The nanobody covered a mostly helical surface on a TetR-family transcriptional regulator from Actinomycetes, where acidic side chains lay among small nonpolar ones beside a short loop. All structures and effects described here were computed, and none was measured.

Target sequence: MLAMPRKTATARRAEVLEETLTQIRALGMAAVRVADVAEASGVSPALIIYHFGTKENLLSEALVHACAQDLSTLDSIVAGPGSPAARLLAALDWYAPSGPARGWTIWIDAWSVALRDNTLSRVLTDLQRRWIDAIAAVIDDGVTAGLFPLVDSVAVAGRLTSYLDGLAVRSVVHRSRPPRRELRSGIIRQLAWELSVDPAVLADP

Starting nanobody: QVQLQESGGGLVQAGGSLRLSCAVSGISLSISNTYWYRQAPGKQRELVAIISTDGIIKYADSAKGRFTISRDNTKNTVYLQMDNLKPEDTAVYYCNARLRTFRYWGQGTQVTVSS

Predicted complex (target, then binder):
Amino acid sequence: MLAMPRKTATARRAEVLEETLTQIRALGMAAVRVADVAEASGVSPALIIYHFGTKENLLSEALVHACAQDLSTLDSIVAGPGSPAARLLAALDWYAPSGPARGWTIWIDAWSVALRDNTLSRVLTDLQRRWIDAIAAVIDDGVTAGLFPLVDSVAVAGRLTSYLDGLAVRSVVHRSRPPRRELRSGIIRQLAWELSVDPAVLADP
Amino acid sequence: QVQLQESGGGLVQAGGSLRLSCAVSGISLSISNTYWYRQAPGKQRELVAIISTDGIIKYADSAKGRFTISRDNTKNTVYLQMDNLKPEDTAVYYCNARLRTFRYWGQGTQVTVSS
Repeated sequence: MLAMPRKTATARRAEVLEETLTQIRALGMAAVRVADVAEASGVSPALIIYHFGTKENLLSEALVHACAQDLSTLDSIVAGPGSPAARLLAALDWYAPSGPARGWTIWIDAWSVALRDNTLSRVLTDLQRRWIDAIAAVIDDGVTAGLFPLVDSVAVAGRLTSYLDGLAVRSVVHRSRPPRRELRSGIIRQLAWELSVDPAVLADP
Repeated sequence: QVQLQESGGGLVQAGGSLRLSCAVSGISLSISNTYWYRQAPGKQRELVAIISTDGIIKYADSAKGRFTISRDNTKNTVYLQMDNLKPEDTAVYYCNARLRTFRYWGQGTQVTVSS
């Protein structure tokens, strides 16, 4: 009889963080309870406090975990096949508030908490910088390939993510979600304006 | 730890020249795109020049014909030669390096061009 392999400390930690995210999505950050995360994860509440210290640290690390997953997907898109224009649209479409926008609920909730939590504010600022830099890298590739004129790619990415953040608030808080086709058209229009290119260059990359 | 250190700024008369250097440690410039930015007081930061890993160079219109970006991979250093300087070129100049999706900034060096 072969012994069942034991979970590594890393795998157990990831399961706790993923369950924490599930409860944040369902309940909001304020309503999450360590005991409920512990029960759903099959560990004691004492083990969670031993590893994370506080509920606030558990929640913060869950957000970092979620962002790492999203950034890993973004890095794959940025490094993926296709022209710089195609990769740029794919990256922005991934960032954009589409479908049920459930990922954005977490971010908007975290923004509210960060108003009064300097540590979380710095974490969210660092994560936003990573998003901006990844998008800027694809714009840079388009500039060096001669597809886009010289632009400050970091500034452009910053404005585009600000635009999409605003749409996310409209989608989640105001429940004013545009159809996917209209969302894509809006992204293309903003990019064409920012990059001084014909929208057709972006629409058919 | 990645560090970018600018040097070579200072006070110069209009029509003069300066050569800025950016010494980079922690990443190799042979695999990094590098940039010069500048920011004048009360103005937005602007991109001045790009040199890519494969040697593609681009300049902002304000810099064309007067500024030259170059790179020495053996010294892991990027340069900005600035000629025929004008008072409008007065700014803090920043170097910036990008490796894949990571971007690193220097602290800047002041260039002041007197009329």

Residues were numbered sequentially along each chain, not by an antibody convention. Each mutant was compared with the parent sequence, the best design up to that point.

## Y59→R

The binder's Y59, in CDR2, only grazed the target's L150. Mutating it to arginine tended to leave predicted binding alone. R59 stayed equally peripheral, suggesting that the aromatic ring was dispensable. The binder's S52 now rested against the target's T144, but the mutation was not kept.

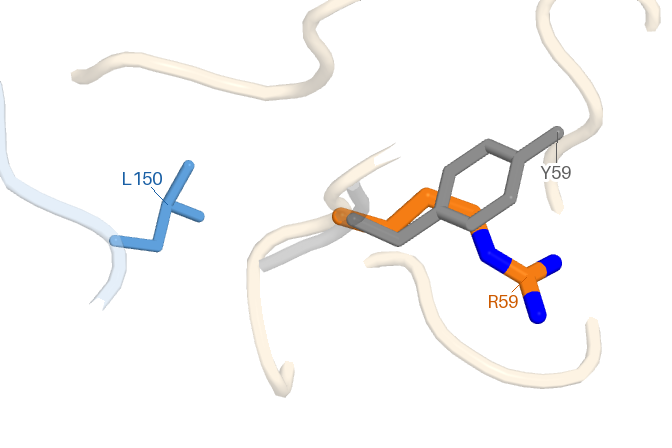
Y59→R beside the target's L150, with the old side chain in gray, the new in orange and target residues in blue. Throughout, dashed lines are the polar contacts of just the one model drawn; a bond that most other predictions lack is treated as absent in the text.

## K58→L

The binder's K58, also in CDR2, brushed the target's V143, T144, G146 and L150. Relative to the parent sequence, K58→L was predicted to bind better, and it was carried forward. Leucine packed against V143 and L150, and these nonpolar residues probably suited a compact hydrocarbon better than a charged lysine.

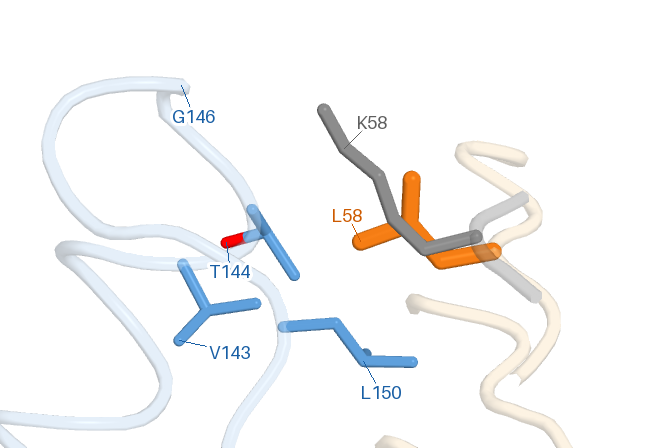
K58→L with the target's V143, T144, G146 and L150.

## S52→V

The binder's S52, in CDR2, made slight contact with the target's T144. The computed verdict on S52→V was an impaired binder. Valine did pack against T144, so the contacts did not explain the decline, although losing the serine hydroxyl may have mattered.

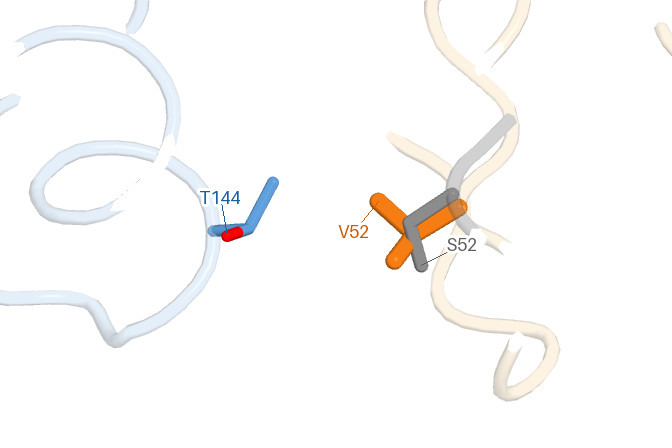
S52→V beside the target's T144.

## S52→T/R100→G

The binder's S52 lay at the edge of the target's T144, while its CDR3 residue R100 skimmed the target's A79 and A137. The mutant carrying S52→T/R100→G outperformed the parent sequence in predicted binding and replaced it. T52 packed on T144, G100 just reached A137, and the binder's R98 gained a hydrogen bond to the A137 backbone. Threonine may have added packing while keeping a hydroxyl, and glycine may have let CDR3 settle, but neither mutation was tested alone.

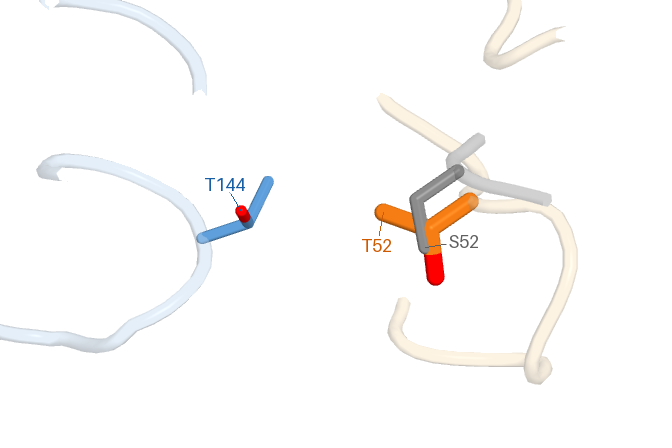
S52→T beside the target's T144.

## T34→S

The binder's T34, in CDR1, had no steady contact with the target. Serine there left modelled binding about the same and was not adopted. It made no steady contact either. The hydrogen bond from the binder's R98 to the target's A137 disappeared, suggesting that this bond contributed little.

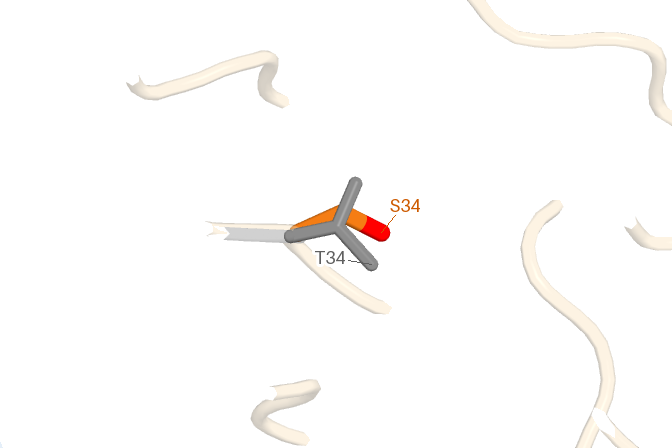
T34→S, with no target residue near enough to draw.

## Y59→W/T101→W

The binder's Y59 grazed the target's L150. Its T101, in CDR3, hydrogen-bonded to the target's D75, packed on V78 and A134, and made a backbone hydrogen bond with R130. Y59→W/T101→W was expected to bind far worse than the parent sequence, and no reliable pose emerged. Crowding at the closely surrounded position 101 was a plausible cause, though this pair alone could not establish it.

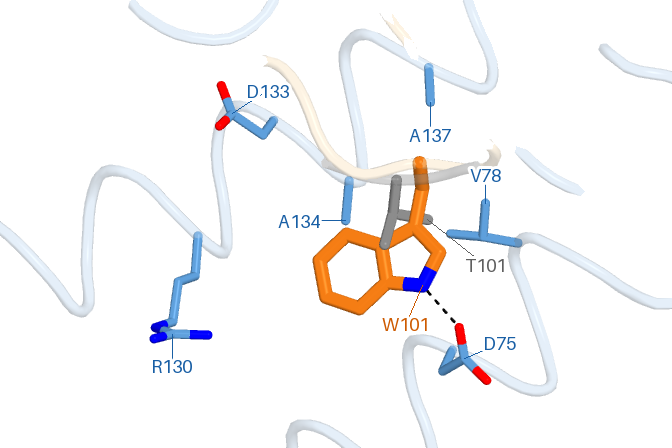
T101→W among the target's D75, V78, R130 and A134.

## R98→K

The binder's R98, in CDR3, formed salt bridges with the target's D140 and D141, packed on A137 and D140, and hydrogen-bonded to the A137 backbone. The prediction for R98→K was a severely impaired binder, which could not be placed with confidence. Lysine preserved the charge, so the site probably also needed arginine's broad guanidinium group, which can engage several acceptors at once.

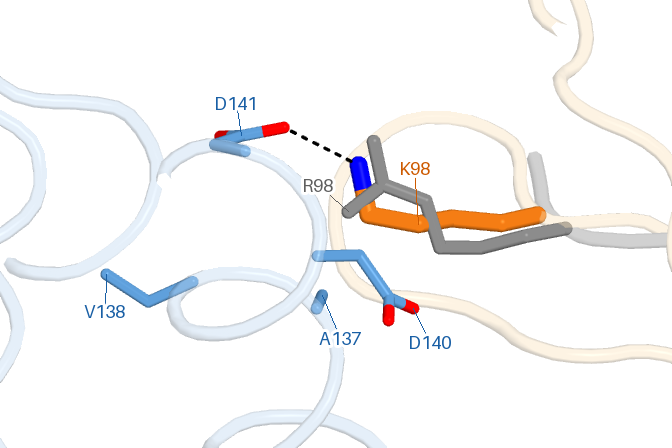
R98→K with the target's A137, D140 and D141.

## T52→S/R103→K

The binder's T52 packed on the target's T144, and its R103, in CDR3, packed on D133 and V154 and formed a salt bridge with D140. Carrying T52→S/R103→K, the nanobody fell far below the parent sequence in computed binding and had no dependable pose. Serine at 52 had been tolerated in earlier designs, so suspicion fell on the shorter reach of lysine at 103, but that mutation was never isolated.

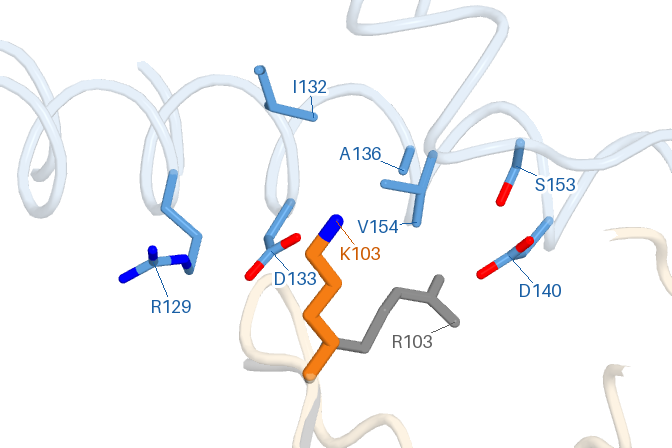
R103→K laid onto the earlier design's pose, near the target's D133, D140 and V154.

## Y35→P/I50→E

The binder's Y35, in CDR1, packed on and hydrogen-bonded to the target's D140, while its I50, in CDR2, packed on L150. Y35→P/I50→E greatly worsened predicted binding and left the pose unresolved. Proline removed a hydrogen-bonding ring and may have distorted the backbone, while glutamate would have put a charge against leucine. Either could have been responsible.

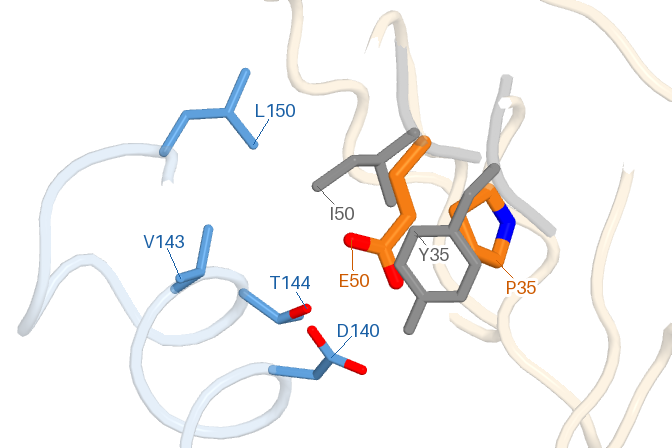
Y35→P/I50→E with the target's D140, V143, T144 and L150.

## F102→Y

The binder's F102, in CDR3, packed against the target's R130. F102→Y was predicted to bind about as well as the parent sequence, which was retained. Tyrosine kept the packing and added a hydrogen bond to R130, and the binder's T101 gained packing on the target's D75. The new bond perhaps did little more than replace one with water.

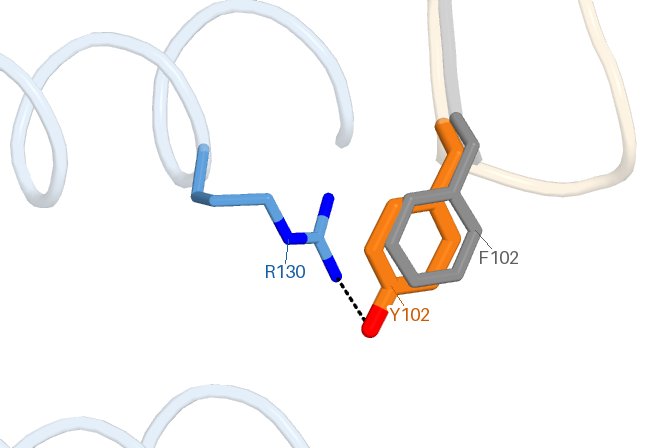
F102→Y beside the target's R130.

## Y59→G

The binder's Y59 had only marginal contact with the target's L150. Y59→G was computed to be an impaired binder. Glycine remained just as marginal, so the contacts offered no explanation. Since arginine had been tolerated, glycine may instead have loosened the binder's own backbone.

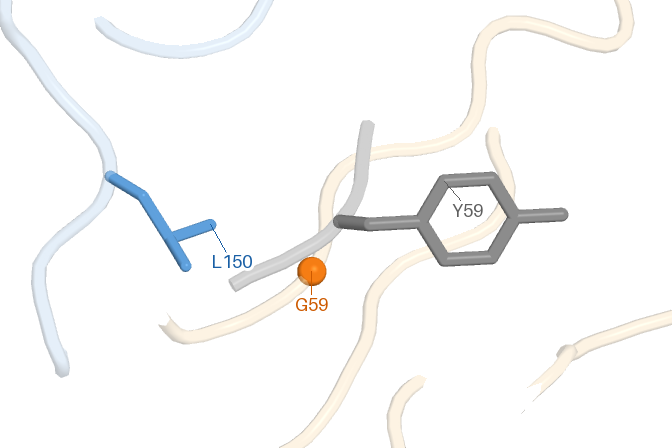
Y59→G near the target's L150.

## L58→H

In the current parent sequence, the binder's L58 packed on the target's V143. The L58→H mutant underperformed by a wide margin in predicted binding, and its position on the target was uncertain. A rigid, polar ring probably fitted this nonpolar patch poorly, whereas the original lysine could have flexed to keep its charge away.

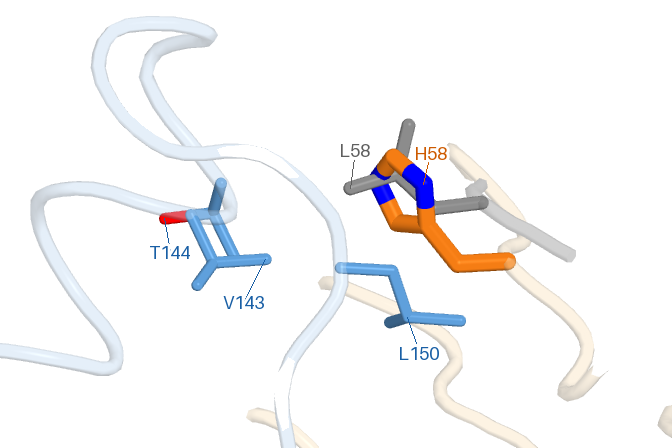
L58→H with the target's V143, T144 and L150.

## T101→W

The binder's T101 sat against the target's V78 and A134, with hydrogen bonds to D75 and R130. Tryptophan at this position sharply weakened modelled binding, and no convincing pose was found. This mutation was therefore enough to account for the earlier result with Y59→W/T101→W. The indole was probably too large for a niche that suited a small hydroxyl-bearing residue.

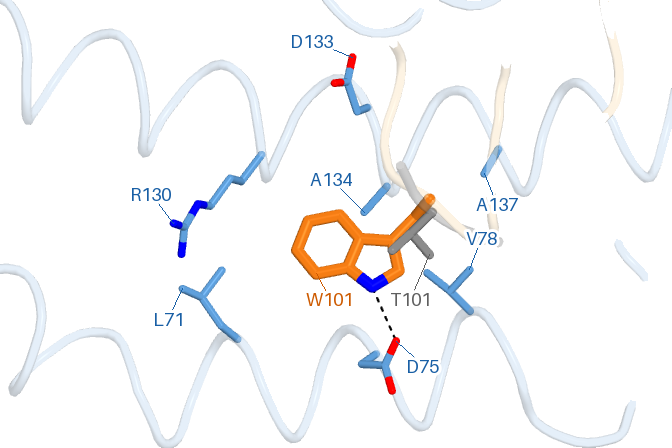
T101→W among the target's L71, D75, V78, R130 and A134.

## T34→S/L99→F

Neither T34 nor the CDR3 residue L99 of the binder touched the target consistently. T34→S/L99→F was expected to bind much like the parent sequence and was set aside. Both new side chains stayed out of steady contact, which probably explained the tolerance. As with T34→S alone, the binder's R98 lost its hydrogen bond to the target's A137.

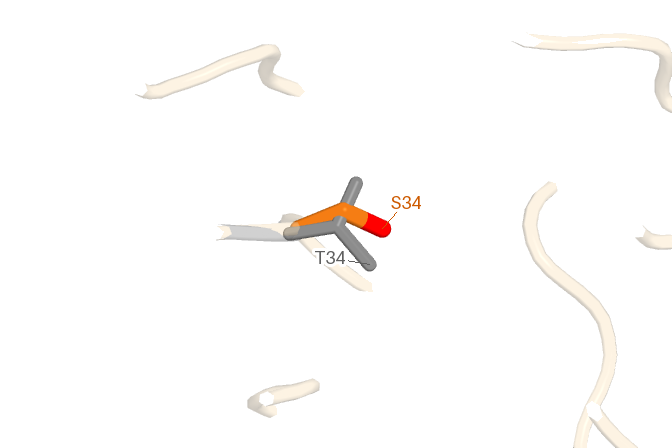
T34→S, with no target residue within drawing range.

## R98→L

The binder's R98 lay on the target's A137 and bridged its D140 and D141. The computed verdict on R98→L was a greatly impaired binder with no trustworthy pose. Leucine could supply neither salt bridges nor side-chain hydrogen bonds. Together with the lysine mutant, this suggested that neither nonpolar bulk nor charge alone could replace arginine.

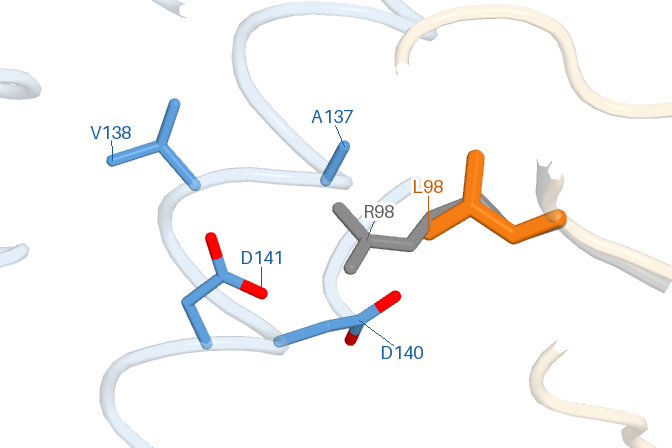
R98→L with the target's A137, D140 and D141.

## L29→V/L99→F

The binder's L29, in CDR1, and L99 both lacked steady target contacts. The mutant carrying L29→V/L99→F matched the parent sequence in predicted binding and was not kept. Neither replacement engaged the target, so both positions probably lay outside the interface.

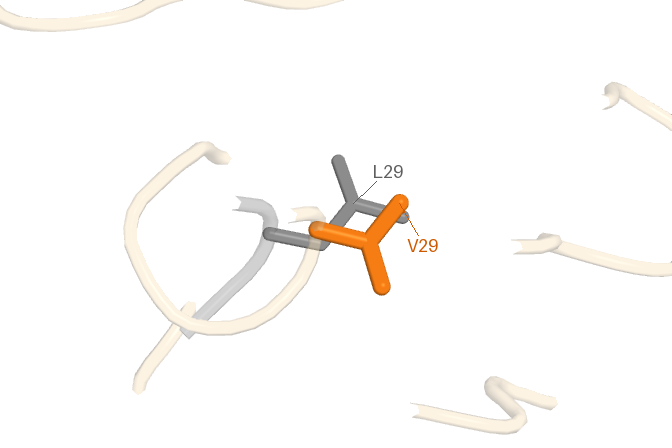
L29→V, with no target residue close enough to show.

## The final design

The best design carried S52→T/K58→L/R100→G. It was predicted to bind far better than the starting nanobody, with moderate confidence in the modelled interface.

Final sequence: QVQLQESGGGLVQAGGSLRLSCAVSGISLSISNTYWYRQAPGKQRELVAIITTDGIILYADSAKGRFTISRDNTKNTVYLQMDNLKPEDTAVYYCNARLGTFRYWGQGTQVTVSS

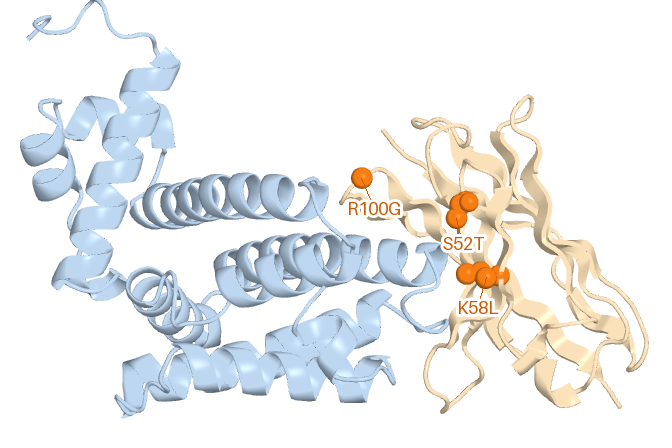
The final complex, with the target in pale blue, the binder in pale orange and side chains that differ from the start as orange spheres.

The predictions favored a binder that met the target's D140 and D141 with arginine at 98, supported at D140 by Y35 and R103, although those two were mutated only in pairs. They favored a small hydroxyl-bearing residue at 101, between the target's D75, V78 and A134, and either phenylalanine or tyrosine at 102 against R130. In CDR2, leucine at 58 suited the target's V143, while threonine at 52, against T144, was favored in combination with glycine at 100. The binder's I50 and L47 covered the target's L150, and its Y37 and R45 met D152, but none of these was tested individually.

The predictions argued against lysine or leucine at 98, tryptophan at 101, histidine at 58, valine at 52 and glycine at 59. The mutations tried at 29, 34 and 99, away from the target, offered no predicted gain.